The target was the probable disease resistance protein At1g52660 from Mangifera indica.

Target sequence: MGCDKTFTVGTLTKQESWALFKELVGMDVENSIISSIAREVTAECDGLPIAIVTVARALKNRGMYEWRDALQQLKRSTSTNIEGMHENIS

Starting nanobody, numbered sequentially along its chain: EVQLVESGGGQVETGGSLRLSCQASGSIDDIFLMAWFRQRPGKEREFVATILIILSPTTYGSSVKGRFTISRDNAKSTVYLQMNSLKPEDTAVYYCYAKAGGRQSWGQGTQVTVSS

Backbone model:
């Protein structure tokens, strides 16, 4: 899966997205402390291969703070309903 | 919604350089990713480069890696594509793309023509 030419043709399933993300991050992310955050990060990429690849490479070998920060930013950018300067009230 | 306007296309010799710009407007605070795609004559639209808003990491298509650079202006939600060492096979219509708020937007495209 994951060839450059197919990124734009279709959207990956949840399972395909996770498989691609794990492959790129490595380090047995599925069985690590960051597993829950990594699954959420993958979901926020919306099945879009270019997002999955780019996020995975950016977060590979990063610490918990960077992972958590990335997740917050992704949630804010994709569909978070933000009012003023406070947290999401939804 | 996000509206995208590309500029900077034109004609250039093999080995030359061009810089494309894409200016986003509208709900730009919701953008999480901007990218460039291209459609070569008779071909399907293909991925060129992307940049995410968080940490600004980038990914490139294999045919342009090392020659093209995507970058952004944080203040204005504008992305650039610096295209160096251009080849005739880079001739295409280049489209800007943005993913924001669960929706995607495309620009109208800008023509790049690389002559031998």
């Amino acid at each position: 899966m994951g060839c450059d030419k197919t990124f734009t043709v279709g959207t990956l399933t949840k399972q395909e997205s996770w498989a691609l993300f794990k492959e790129l991050v490595g380090m047995d992310v599925e069985n690590s402390i960051i597993s829950s955050i990594a699954r959420e990060v993958t979901a926020e990429c919306d099945g879009l291969p270019i997002a999955i690849v780019t996020v995975a490479r950016a977060l590979k070998n990063r610490g918990m703070y960077e992972w958590r920060d990335a997740l917050q930013q992704l949630k804010r950018s994709t569909s978070t309903n933000i009012e003023g300067m406070h947290e999401n009230i939804s | 919604e996000v509206q995208l306007v590309e500029s900077g296309g034109g004609q250039v010799e093999t080995g030359g350089s061009l810089r494309l710009s894409c200016q986003a407007s509208g709900s730009i605070d919701d953008i999480f990713l901007m990218a460039w795609f291209r459609q070569r004559p008779g071909k399907e639209r293909e991925f060129v480069a992307t940049i995410l808003i968080i940490l600004s990491p980038t990914t490139y298509g294999s045919s342009v890696k090392g020659r093209f650079t995507i970058s952004r202006d944080n203040a204005k939600s504008t992305v650039y594509l610096q295209m160096n060492s251009l080849k005739p096979e880079d001739t295409a219509v280049y489209y800007c793309y943005a993913k924001a708020g669960g929706r995607q937007s495309w620009g109208q495209g800008t023509q790049v023509t690389v002559s031998s």

Every structure and binding effect here came from a prediction model, so take them as plausible guesses rather than measurements.

## Mutant 1: F32V/A35F/I54V

We began with F32->V/A35->F/I54->V. In the binder's CDR1, F32 lay against target A51, L74 and T78, and A35 grazed target I50. In CDR2, I54 met target A70, Q73 and L74.

Introduced into the starting design, these substitutions produced a large loss in predicted binding. The mutant could not be placed reliably on the target, so no single substitution could be blamed, and the starting design stayed.

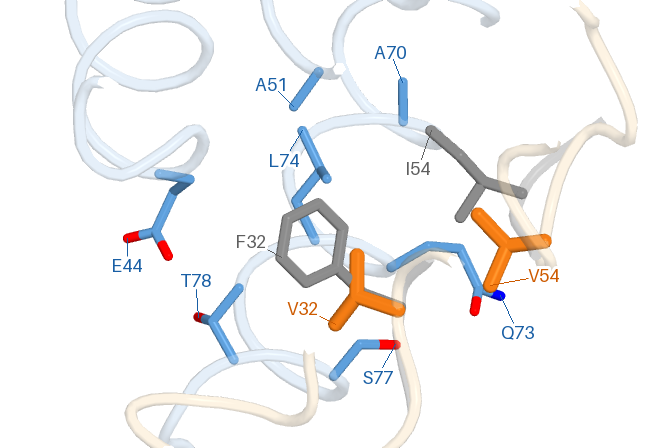
F32->V/I54->V on the earlier pose near target A51, Q73 and L74, with old side chains gray, new ones orange and target residues blue. Here and below, any dashes link polar atoms that lie close in one sampled model; some don't hold up in repeat predictions, and the text doesn't count them.

## Mutant 2: I54A

Next, I54->A trimmed the isoleucine that rested on target A70, Q73 and L74.

Predicted binding rose, making this the best design so far. The alanine still reached target Q73 and L74, and binder L55 picked up A70, although binder L52 lost target V55. The smaller side chain may have let its neighbour settle against the helix.

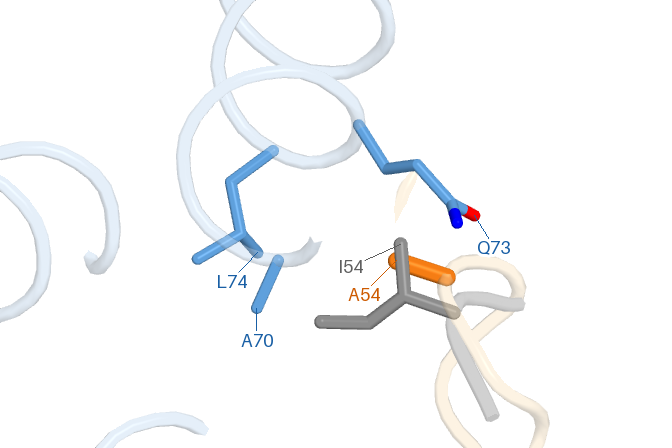
I54->A beside target A70, Q73 and L74.

## Mutant 3: Q104E

We then evaluated Q104->E in CDR3, where glutamine only brushed target V9.

This binder was predicted to bind about as strongly as the best design so far, and was not kept. Glutamate stayed just as marginal, which probably explained the indifference. Elsewhere, binder F37 lost contact with target I50.

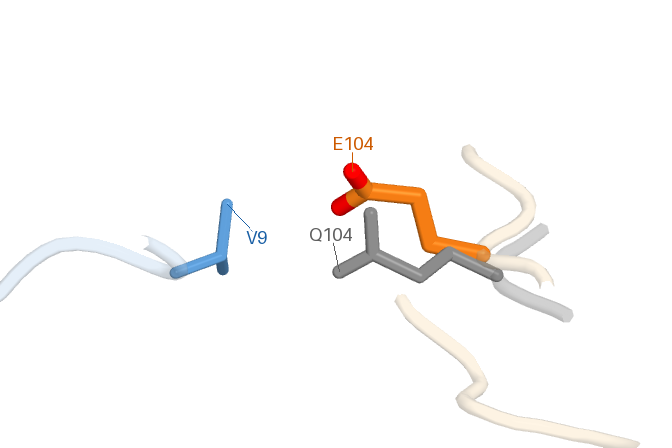
Q104->E beside target V9.

## Mutant 4: T50K

T50->K put a long, charged side chain in CDR2, where threonine sat against target I50 and T54.

Modelled binding strength seemed far lower than for the best design so far, and threonine stayed. No trustworthy complex emerged. Presumably lysine was too long for this spot, and its charge costly to bury.

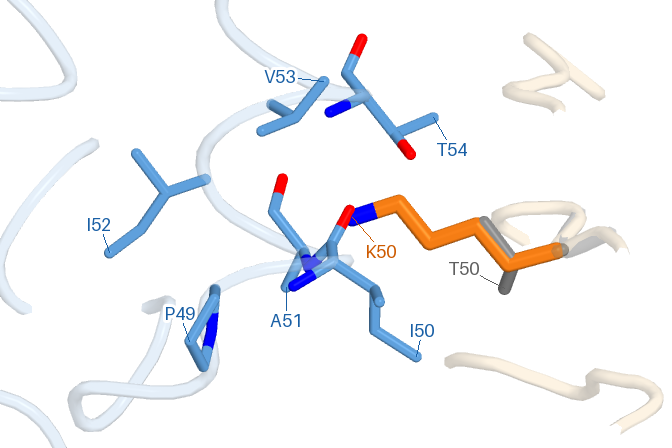
T50->K, overlaid on the earlier pose, with target I50, A51, V53 and T54.

## Mutant 5: P57A/K99R

The next change was P57->A/K99->R. In CDR2, P57 leaned on target T54 and A58. In CDR3, K99 formed a salt bridge with target D46 and lay along L48.

The effect on the predicted hold? Tighter, so both substitutions went forward. Arginine kept lysine's contacts, while alanine only skimmed proline's partners. Binder L52 gained target A51, and binder L55 gained target L74. Removing proline may have relaxed CDR2, but this mutant could not separate the two effects.

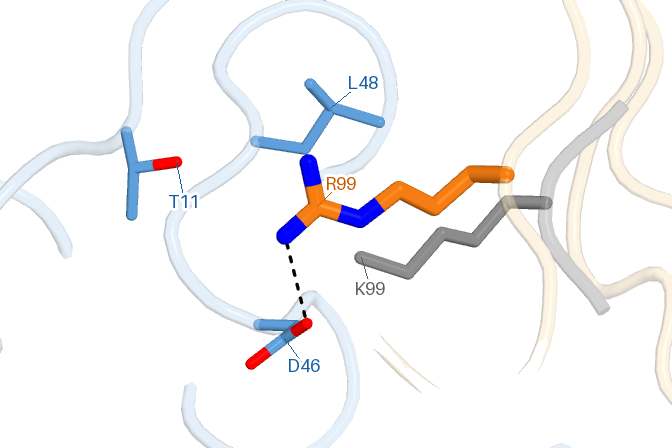
K99->R with target T11, D46 and L48.

## Mutant 6: Q104D

Q104->D returned to the glutamine at the fringe of target V9.

Introduced into the best design so far, it produced a gain in computed binding and was kept. Aspartate itself hardly met V9, but binder R99 gained hydrogen bonds to the backbone of target V9 and D46, and binder F32 reached target E44. The benefit therefore looked indirect. Glutamate had made no difference before R99 arrived, so either side-chain length or the changed surroundings could have mattered.

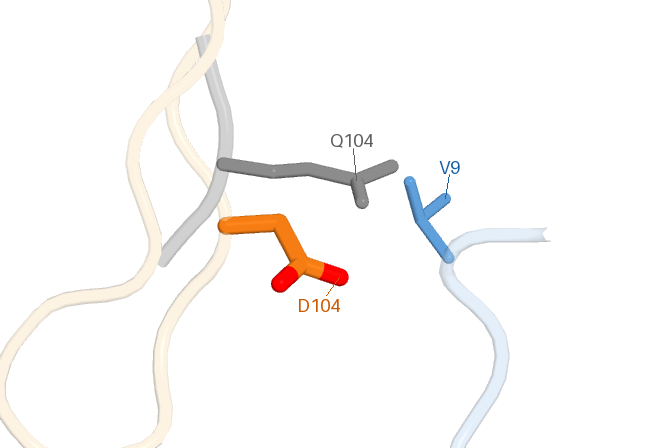
Q104->D beside target V9.

## Mutant 7: R99K

R99->K restored lysine where arginine bonded to the backbone of target V9 and D46, paired with D46's charge and touched L48.

Given this substitution, predicted binding dropped, and arginine stayed. Lysine kept only L48, and the binder shifted: its F32 traded target E44 for L74, and its L52 traded target A51 for V55. Positive charge alone was apparently not enough. Arginine's broad guanidinium group can reach several acceptors at once.

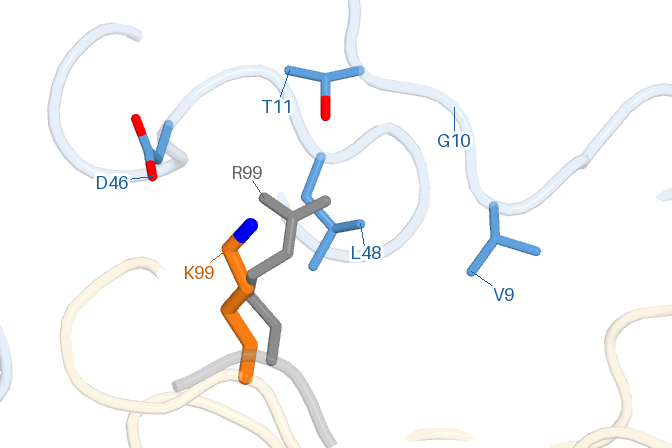
R99->K among target V9, G10, T11, D46 and L48.

## Mutant 8: F32L/L33A/S56G

We next evaluated F32->L/L33->A/S56->G. Binder F32 contacted target E44, C45, A51 and T78, and binder L33 covered target L48, I50 and A51. S56, in CDR2, had no lasting partner.

This binder was predicted to bind more strongly than the best design so far, and replaced it. L32 nestled against target C45, L48 and A51, A33 merely grazed L48, and G56 remained free. Binder T50 gained target I50, and binder L52 gained target T54 and V55. Meanwhile, binder A54 eased off target Q73 and L74, and R99 lost its bond to target V9. Smaller CDR1 side chains perhaps let CDR2 seat differently, though the credit belonged to the trio as a whole.

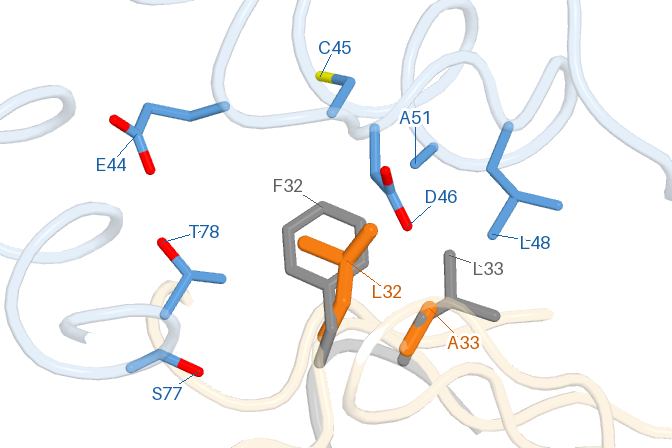
F32->L/L33->A with target E44, C45, L48, A51 and T78.

## Mutant 9: R99K

R99->K came up again in this new setting. Arginine now made hydrogen bonds to target T11 and the backbone of G10 and D46, alongside its D46 salt bridge and L48 contact.

Predicted binding strength seemed lower than for the best design so far, which stood. Lysine held T11 and L48 but lost the salt bridge and backbone bonds, again suggesting that arginine's shape mattered.

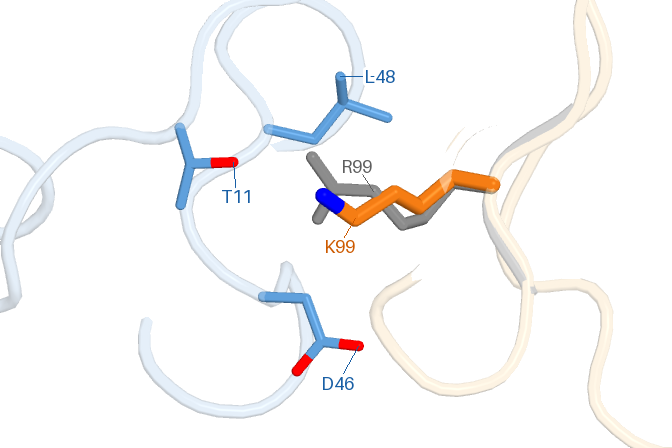
R99->K near target T11, D46 and L48, with the old binder overlaid on the new pose.

## Mutant 10: Y97W

The change here was Y97->W, enlarging a CDR3 ring that rested on target V9, L48 and I50.

The modelled hold was looser, so tyrosine stayed. Tryptophan touched the same residues, and binder A54 regained target Q73, but R99 lost its hydrogen bond to target T11. The larger ring may have disturbed the nearby arginine without finding new partners of its own.

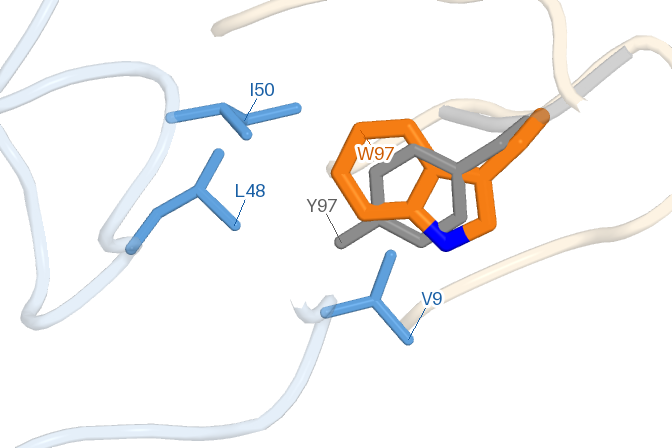
Y97->W against target V9, L48 and I50.

## Mutant 11: R99N

R99->N put a short, neutral amide in place of the arginine that engaged target G10, T11, D46 and L48.

Introduced into the best design so far, it produced a large loss in predicted binding and was dropped. Asparagine retained only L48, the binder shifted, and its A54 met target Q73. Lacking both reach and charge, asparagine plausibly gave up more than lysine had.

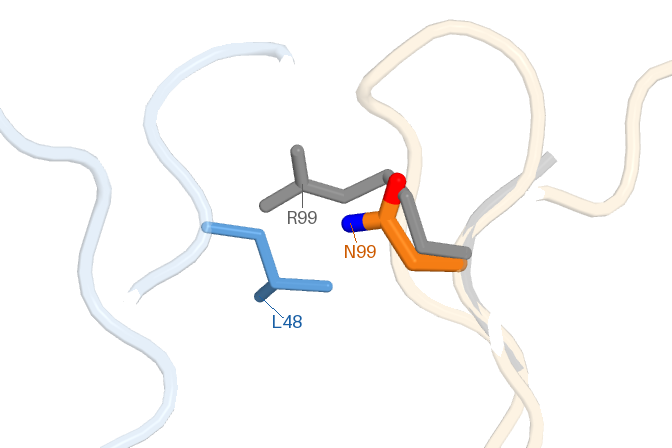
R99->N beside target L48, with the old binder overlaid on the new pose.

## Mutant 12: D30P/L32E

Back in CDR1 came D30->P/L32->E. D30 only skirted target S77, while L32 sat against target C45, L48 and A51.

With this pair, computed binding fell, and neither was kept. The binder moved, leaving proline lightly touching target S77 and S79. Glutamate gave up leucine's contacts and lay against target D46, acid beside acid. Repulsion and lost hydrophobic contact were likely causes, although proline could have contributed.

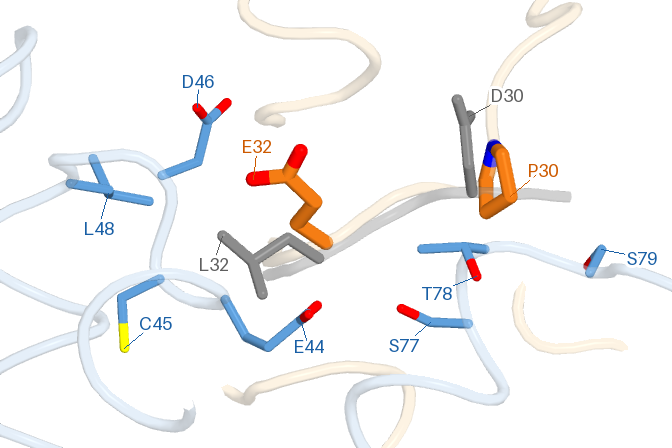
D30->P/L32->E with target C45, D46, L48, S77 and S79.

## Mutant 13: D30H/L55K

We then evaluated D30->H/L55->K. Binder D30 was at the edge of target S77, and binder L55 lay along target A70, Q73 and L74.

This binder was expected to bind far more weakly than the best design so far, and was set aside. With no dependable placement, there were no new contacts to read. Putting a charge against a largely nonpolar helix face was a plausible cause, but histidine's share remained unknown.

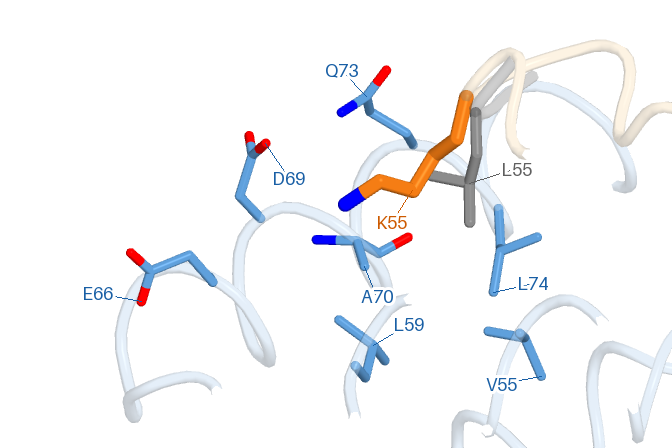
L55->K, overlaid on the earlier pose, near target V55, L59, A70, Q73 and L74.

## Mutant 14: A54I/R99K

A54->I/R99->K restored two starting residues. A54 made only glancing contact with target Q73, L74 and S77, while R99 held target G10, T11, D46 and L48.

Predicted binding strength seemed far lower than for the best design so far, so neither was retained. Isoleucine reached Q73 and S77, lysine touched D46 and L48 without polar bonds, and binder Y97 lost target I50. Since R99->K alone had cost less, isoleucine's bulk probably added to the damage.

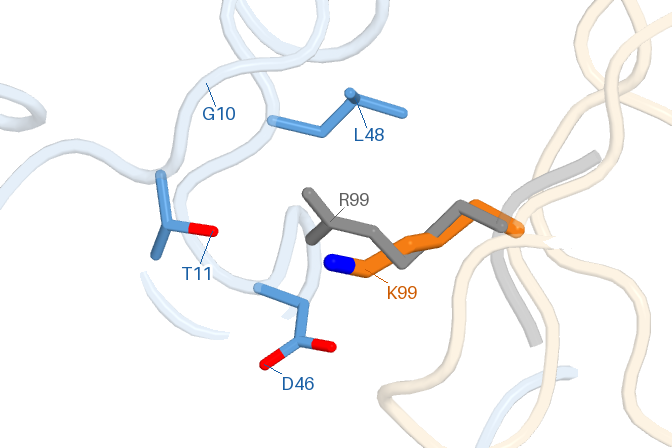
R99->K with target G10, T11, D46 and L48.

## Mutant 15: L52P

The change was L52->P, at a CDR2 leucine lying across target A51, T54 and V55.

And the predicted hold? Far looser, so leucine stayed. The model found no convincing arrangement of the two proteins. Proline likely removed leucine's hydrophobic reach, and its constrained backbone may have distorted the loop.

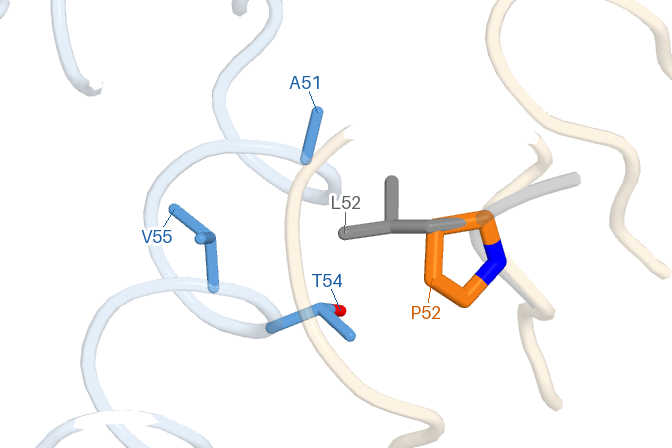
L52->P, overlaid on the earlier pose, with target A51, T54 and V55.

## Mutant 16: G102F

G102->F added an aromatic ring in CDR3, where glycine scarcely met target D46.

Introduced into the best design so far, it produced a large loss in modelled binding and was discarded. The binder's position was too uncertain for contacts to explain why. The ring may have lacked room, or the loop may have needed glycine's flexibility.

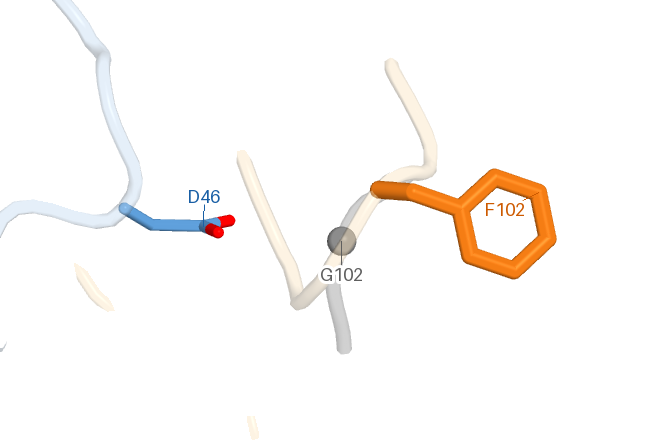
G102->F, overlaid on the earlier pose, beside target D46.

## The resulting design

The overall best was mutant 8, carrying F32->L/L33->A/I54->A/S56->G/P57->A/K99->R/Q104->D. It was predicted to bind far better than the starting design, with a confidently modelled interface.

Final sequence: EVQLVESGGGQVETGGSLRLSCQASGSIDDILAMAWFRQRPGKEREFVATILIALGATTYGSSVKGRFTISRDNAKSTVYLQMNSLKPEDTAVYYCYARAGGRDSWGQGTQVTVSS

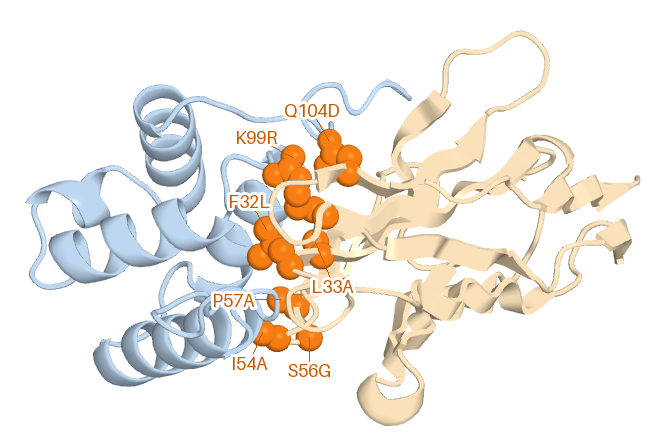
The whole final complex, with the target pale blue, the binder pale orange and side chains that differ from the start as orange spheres.

So what did this target want? The predictions favored a largely hydrophobic surface with a polar anchor. That anchor was binder R99, pairing with target D46 and hydrogen bonding to T11 and the backbone of G10 and D46. Beside it, binder Y97 covered target V9, L48 and I50.

Binder leucines supplied much of the rest: L32 on target C45, L48 and A51, L52 on target A51, T54 and V55, and L55 on target A70, Q73 and L74. The compact binder T50 met target I50. Binder F37, F47 and T59 extended the surface over target F7, V9, I50 and T54, though they were never varied.

Around this core, the predictions favored alanine at binder position 54, aspartate at 104 and glycine at 102. Small residues at 33, 56 and 57 also fitted, but were tried only in combinations. The predictions argued against lysine or asparagine at 99, lysine at 50, proline at 52, tryptophan at 97 and phenylalanine at 102. Less certainly, because those substitutions came in pairs, they also argued against putting charges in place of the leucines at 32 and 55.